Scientist: The site poses a mixed chemical problem. A helical surface shows aromatic and aliphatic side chains, which call for greasy partners, but lysines stud it and an asparagine-bearing loop borders it, and those want charge or hydrogen bonds. How should an antibody Fv, VH paired with VL, divide that work? The target is an RNA polymerase sigma-70 region 2 domain-containing protein from Bacillota, possibly one domain of a longer chain.

Target sequence: MIMYMSLIDNEDDKIKFEDIYGKYKKMMFWIANQILNDERDIEEVVQDSFIKIIRNLDKIEKINSKKTKSFISIIVKNTAIE

Starting template, VH and VL: VH: EVKLQQSGAELARPGTSVKLSCKASGYTFTNYRFQWIKQRPGQGLEWIGAVLPLNGGERFSQKFKGKATLTADKSSSTAYMQLSSLSSEDSAVYFCARAGIFDNFLDFTPGIYWGQGTSVTVSA VL: DIVMTQSQKFMSTSIGDRVSITCKASQNDWLMSAWYQQKPGQSPKLLIYSMSSRHTGVPDRFIGSESGTDFTLTISNMQSEDLADYFCQQFGLRTEAFGAGTKLELK

Colleague: Every structure and every ranking we discuss is computed, and nothing here is measured. Residues are numbered sequentially along each chain, not by an antibody scheme. Each mutant is compared with the template, the best design so far.

Scientist: Take R33E in CDR-H1 of VH, with G57V in CDR-H2 of VH. One reverses a charge, the other adds a small greasy side chain. How does the pair do?

Colleague: It ranks far worse, so the template stays. There, the side chain of VH Arg33 hydrogen-bonds to the backbone of target Asn33 and Leu36 and to target Asn37, while VH Gly57 only grazes Asn37. The mutant has no dependable modelled placement, so its contacts can't be read. Glutamate, shorter and negative, probably can't replace arginine's hydrogen bonds, but this pair alone doesn't separate the two substitutions.

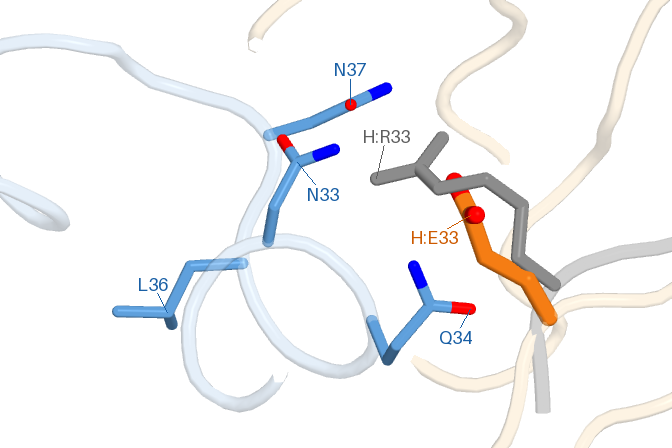
Close-up of R33E in VH, with the old side chain in gray, the new one in orange and target residues Asn33, Gln34, Leu36 and Asn37 in blue. Each close-up shows one of several predicted models, with close polar atoms joined by dashes; only those that persist from model to model count as bonds in the text.

Scientist: Now VL: S53G in CDR-L2 and L93Q in CDR-L3. What happens when leucine becomes a polar amide?

Colleague: This mutant also ranks far worse than the unchanged template. VL Leu93 packs against target Asn33, Glu39 and Ile42, and its backbone hydrogen-bonds to Asn33. VL Ser53 sits only at the fringe of target Lys69. The model gives no trustworthy new pose. A plausible reason is that glutamine gives up leucine's greasy surface, though S53G may contribute.

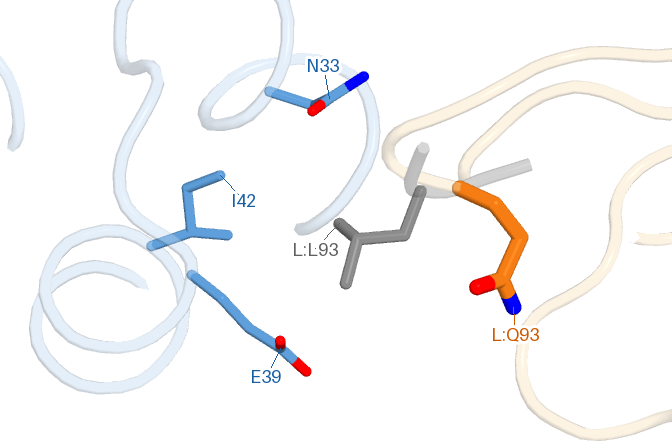
Close-up of L93Q in VL, with target residues Asn33, Glu39 and Ile42.

Scientist: Suppose position 93 takes a ring instead: L93H, together with Y49R in the VL framework.

Colleague: The pair is predicted to be strongly damaging, ranking far worse, and the template is kept. The same leucine contacts are at stake, and VL Tyr49 only skims target Lys69 beforehand. Once more the predicted complex is too uncertain to compare contacts. Histidine, like glutamine, is more polar than leucine, which may be the common problem, but Y49R is never separated from it.

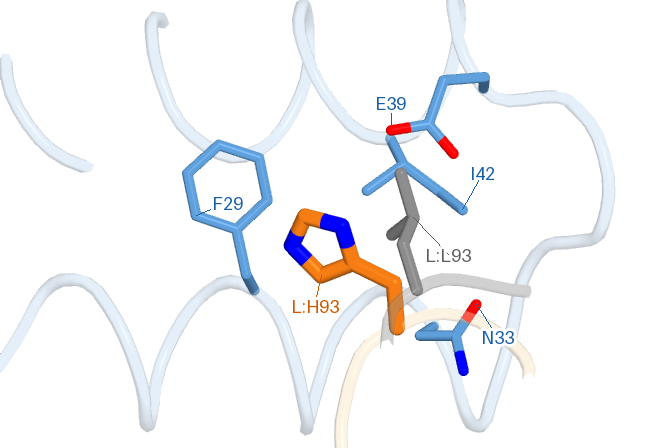
Close-up of L93H in VL, with target residues Phe29, Asn33, Glu39 and Ile42.

Scientist: Next, E58H in CDR-H2 of VH and L31D in CDR-L1 of VL. Does an acid work at VL 31?

Colleague: The mutant ranks worse, and neither substitution is carried forward. VL Leu31 packs on target Phe29 and Trp30; Asp31 holds no steady contact. VH Glu58 touches nothing consistently, and His58 merely brushes target Asn37. VL Leu93 does gain packing on Phe29. A charged aspartate probably suits those two aromatic residues less well than leucine, but E58H could share the blame.

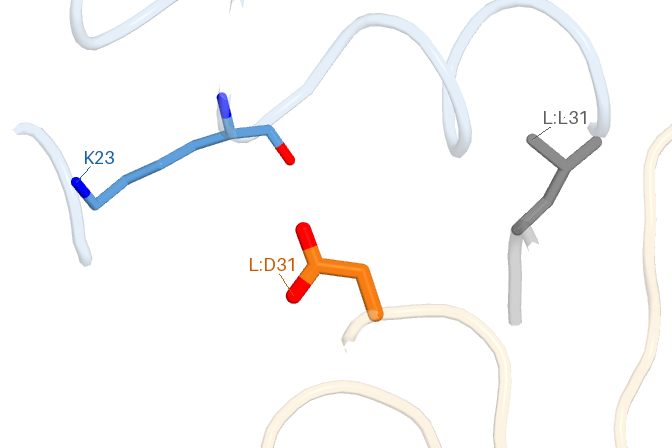
Close-up of L31D in VL, the old binder laid onto the new pose, with target residue Lys23.

Scientist: What about R33E again, this time with L106E in CDR-H3, so that VH gains two acids?

Colleague: It ranks far worse, and the template stands. VH Arg33 has the hydrogen bonds described before, and VH Leu106 packs on target Ile74. No reliable pose emerges for the mutant. Losing the arginine is again a likely cause, since R33E is common to both failures, but L106E still needs a test without it.

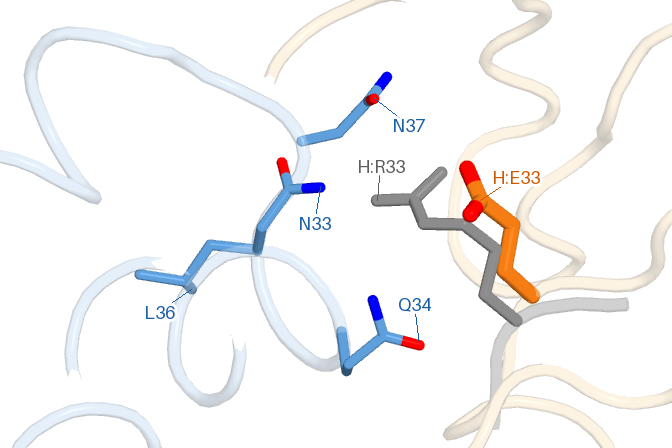
Close-up of R33E in VH, with target residues Asn33, Gln34, Leu36 and Asn37.

Scientist: If an acid is poor at VL 31, perhaps a base does better: L31R, with F105R in CDR-H3 of VH.

Colleague: That mutant ranks worse too, leaving the template as it was. VL Arg31 still packs on target Phe29 but loses Trp30, and VL Leu93 loses its packing on target Asn33. VH position 105 has no steady contact before or after. Swapping a greasy side chain for a charged one beside Trp30 may be the cost, although F105R is not tested apart from it.

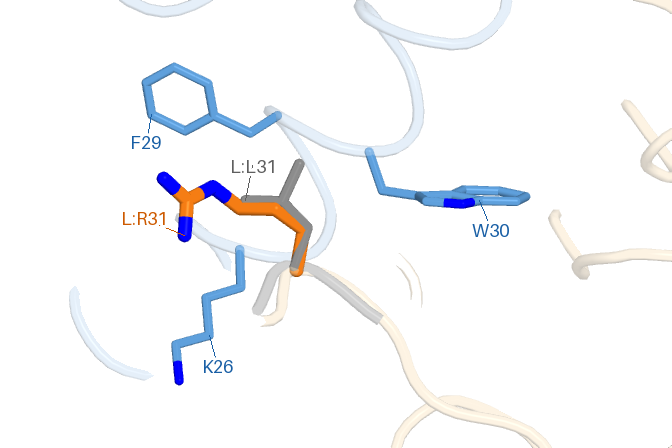
Close-up of L31R in VL, with target residues Lys26, Phe29 and Trp30.

Scientist: Then L106E without R33E, paired with R94G in CDR-L3 of VL?

Colleague: This one is predicted to be tolerated: it ranks about level, and the template is retained. VH Glu106 trades packing on target Ile74 for a salt bridge with Lys66. VL Arg94 had packed on and bridged to target Glu39; Gly94 only skirts Asn33. Elsewhere, VH Arg59 gains side-chain hydrogen bonds to the backbone of target Asn33 and Leu36, VH Glu58 gains one from its own backbone to Asn37, and VL Leu93 loses its backbone bond to Asn33. The new salt bridge may offset the lost one. Since L106E is tolerated here, suspicion in the previous pairing shifts towards R33E.

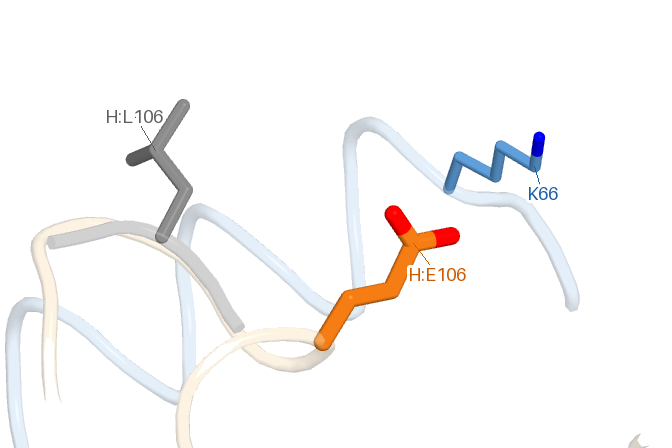
Close-up of L106E in VH, the old binder laid onto the new pose, with target residue Lys66.

Scientist: How does a greasier pair fare: F105L in CDR-H3 of VH and S50L in CDR-L2 of VL?

Colleague: It makes little difference. The mutant ranks about the same, so nothing is carried forward. VL Ser50 grazes target Lys69, whereas Leu50 packs on target Met27. VH 105 makes no steady contact with either side chain. The contacts don't explain why the added packing brings no gain in rank.

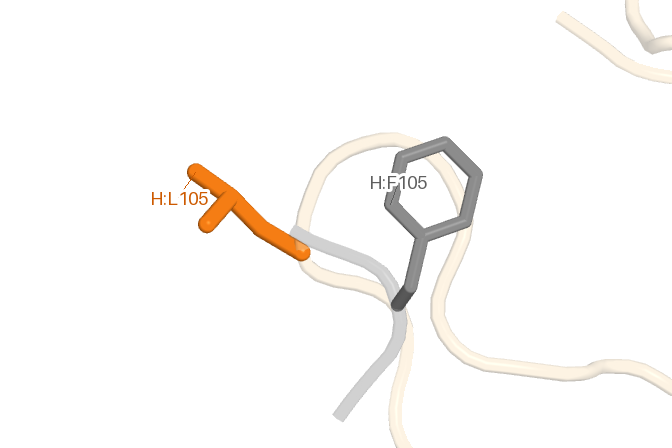
Close-up of F105L in VH, the old binder laid onto the new pose, with no target residue close enough to be drawn.

Scientist: Could CDR-H2 reach the asparagine loop with G57N and E58H, both in VH?

Colleague: It does reach it, yet the mutant ranks worse and the template holds. VH Asn57 now packs on target Asn37, and His58 lightly touches the same residue. VL Leu93, however, loses packing on target Asn33. The local gains don't account for the drop. E58H appears in two mutants that rank worse, but never alone.

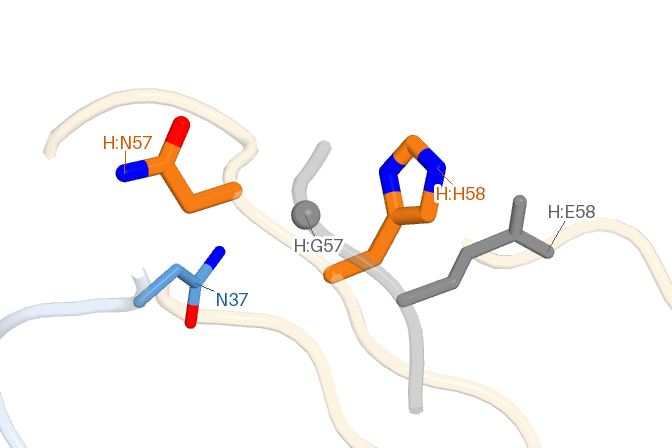
Close-up of G57N and E58H in VH, with target residue Asn37.

Scientist: Let me try a neutral side chain at VH 33: R33I, with S50L in VL.

Colleague: The result is far worse, with no change of template. The arginine's hydrogen bonds to target Asn33, Leu36 and Asn37 are again at risk, and the modelled complex is too unsure to show what replaces them. Isoleucine's side chain can't form hydrogen bonds, which fits the trouble seen with glutamate. S50L is tolerated beside F105L, so R33I is the likelier culprit.

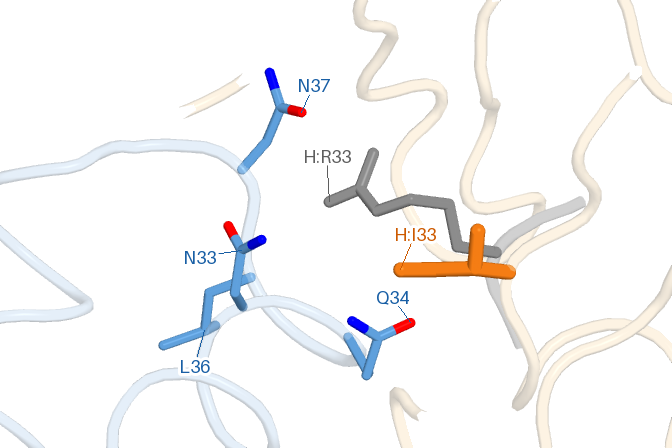
Close-up of R33I in VH, the mutant laid onto the earlier design's pose, with target residues Asn33, Gln34, Leu36 and Asn37.

Scientist: In CDR-H3 of VH, consider A99G with P110L. One trims a methyl group, the other replaces proline with a larger greasy residue.

Colleague: Together they rank worse, and the template remains. VH Ala99 packs on target Trp30, a contact Gly99 loses; Leu110 keeps proline's packing on that same tryptophan. VH Arg59 gains a hydrogen bond to target Asn37, without rescuing the rank. The missing methyl group may matter, but the pair doesn't prove it.

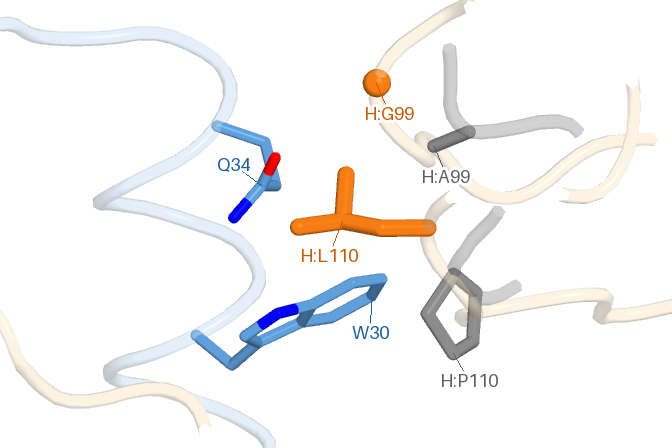
Close-up of P110L and A99G in VH, with target residues Trp30 and Gln34.

Scientist: And G57V with L106Y, both in VH?

Colleague: Tolerated, by prediction: the mutant ranks about the same and the template is unchanged. Val57 brushes target Gln34, Ile35 and Asn37. Tyr106 exchanges packing on target Ile74 for packing on Ser70. VH Arg33 loses its hydrogen bonds to the Leu36 backbone and Asn37, while VH Arg59 picks up both, and VH Ile101 now packs on target Trp30. One arginine may be covering for the other. G57V does no evident harm here, which makes R33E the stronger suspect in their earlier pairing.

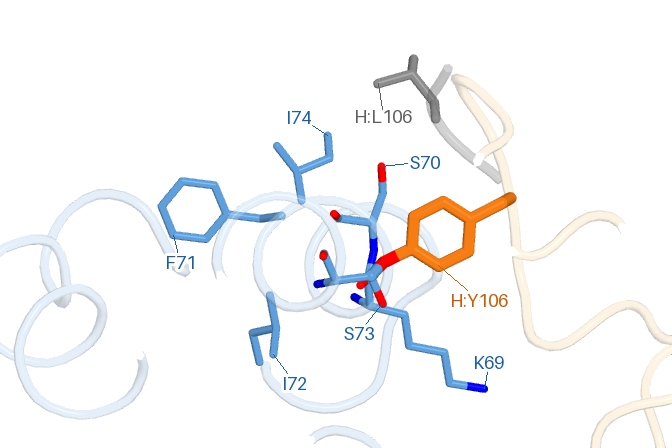
Close-up of L106Y in VH, the old binder laid onto the new pose, with target residues Lys69, Ser70, Phe71, Ile72, Ser73 and Ile74.

Scientist: Might L31D in VL work with a different partner, S50Y in CDR-L2?

Colleague: No, the mutant ranks worse and the template stays. VL Tyr50 looks productive: its side chain hydrogen-bonds to the backbone of target Lys23 and packs on Met27. VH Leu106 also gains packing on target Ser70. But VL Asp31 gives up Phe29 and Trp30 for a glancing touch on Lys26. Losing greasy contact at VL 31 is the likeliest reason, as both L31D mutants and the L31R mutant rank worse.

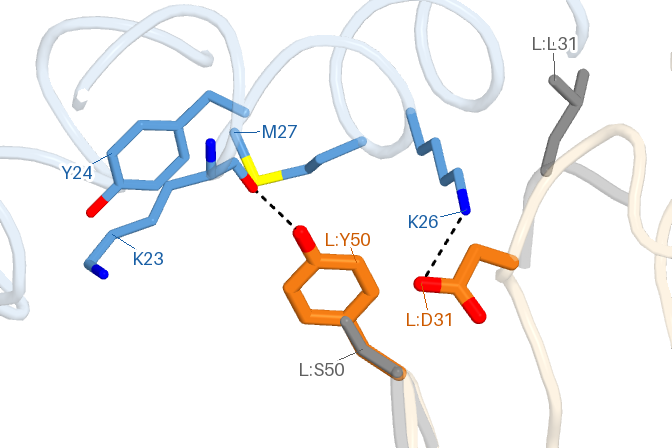
Close-up of L31D and S50Y in VL, the old binder laid onto the new pose, with target residues Lys23, Tyr24, Lys26 and Met27.

Scientist: Back to VH, with P53A in CDR-H2 and P110I in CDR-H3. What do two lost prolines do?

Colleague: The pair is predicted to be advantageous. It ranks better, so both substitutions enter the template. Position 53 has no steady target contact before or after. Ile110 keeps the packing on target Trp30, VH Ile101 gains target Ile31, and VH Phe108 gains Ser70 while leaving Trp30 and Ile31. Isoleucine may simply preserve a greasy surface against the tryptophan, but the credit can't be divided between the two.

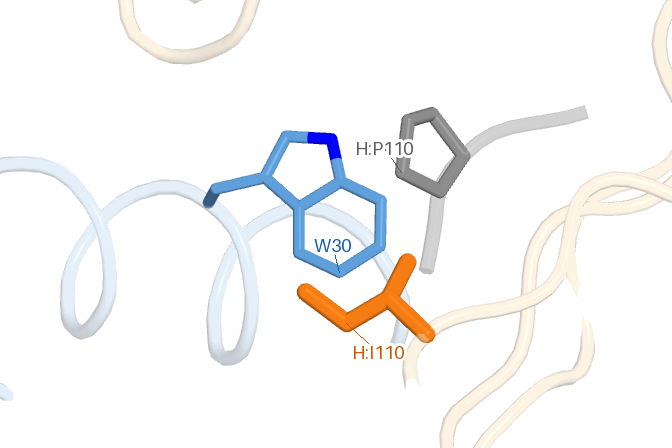
Close-up of P110I in VH, the old binder laid onto the new pose, with target residue Trp30.

Scientist: On that template, try G100T and F108D, both in CDR-H3 of VH. The second swaps an aromatic ring for an acid.

Colleague: This mutant ranks better again, and both substitutions become part of the template. Phe108 had packed on target Lys69, Ser70 and Ser73; Asp108 holds no steady contact, and neither does position 100 with either residue. The gains lie nearby: VH Ala99 adds target Gln34, Ile101 adds Ser73, and the side chain of VH Thr109 hydrogen-bonds to Ser70. An acid may suit this polar, lysine-bearing patch better than phenylalanine, though no salt bridge forms and G100T may contribute.

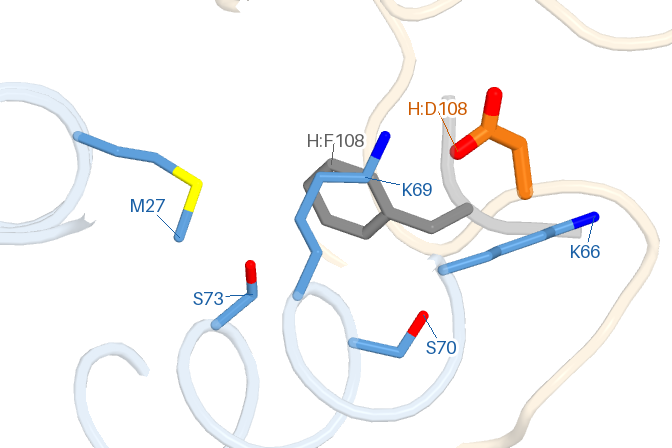
Close-up of F108D in VH, with target residues Met27, Lys66, Lys69, Ser70 and Ser73.

Scientist: So which design stands as the overall best?

Colleague: The one carrying P53A, G100T, F108D and P110I in VH, with VL unchanged. It ranks far better than the starting design, and its predicted interface is moderately confident.

Final VH and VL: VH: EVKLQQSGAELARPGTSVKLSCKASGYTFTNYRFQWIKQRPGQGLEWIGAVLALNGGERFSQKFKGKATLTADKSSSTAYMQLSSLSSEDSAVYFCARATIFDNFLDDTIGIYWGQGTSVTVSA VL: DIVMTQSQKFMSTSIGDRVSITCKASQNDWLMSAWYQQKPGQSPKLLIYSMSSRHTGVPDRFIGSESGTDFTLTISNMQSEDLADYFCQQFGLRTEAFGAGTKLELK

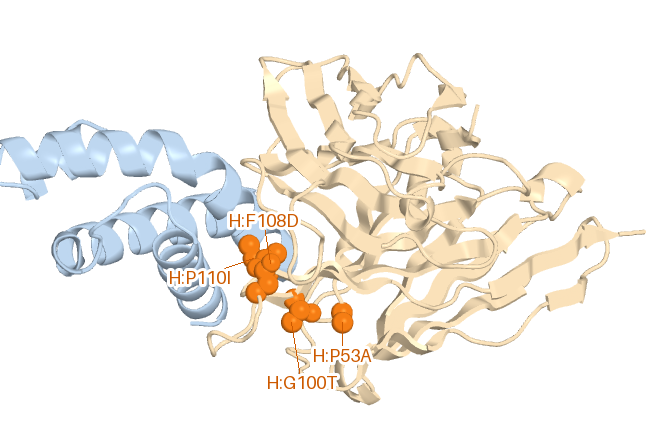
The whole final complex, with the target in pale blue, the binder in pale orange and the side chains that differ from the start as orange spheres.

Scientist: What, then, does this target want from a binder?

Colleague: The predictions favor a greasy core with polar contacts around it. Target Trp30 sits at its center, packed by VH Ala99 and Ile110 and by VL Leu31, Met32 and Phe91. VL 31 should stay greasy: aspartate and arginine both appear only in mutants that rank worse. At VH 110, isoleucine belongs to a better-ranked pair, while leucine keeps the tryptophan contact in a worse-ranked one that also trims Ala99.

At the asparagine loop, keep arginine at VH 33. Glutamate and isoleucine there both accompany steep losses, and the partners G57V, L106E and S50L are each tolerated elsewhere. VH Arg59 adds a hydrogen bond to target Asn33. VL 93 favors leucine over glutamine or histidine, although their partners are never cleared. Histidine at VH 58 is best avoided, with the same caution.

Near the lysines, acids can help: in the final model VH Asp103 bridges to target Lys77, and the backbone of VH Asp107 hydrogen-bonds to Lys66. Aspartate at VH 108 fits that pattern without touching the target steadily. VH 106 is more permissive, accepting leucine, glutamate or tyrosine when its partner is benign.

Above all, a new contact is not a better design. VL Tyr50 and VH Asn57 both gain contacts in mutants that rank worse, so the predictions favor protecting the arginine at VH 33 and the greasy contacts around Trp30 before adding anything at the edge.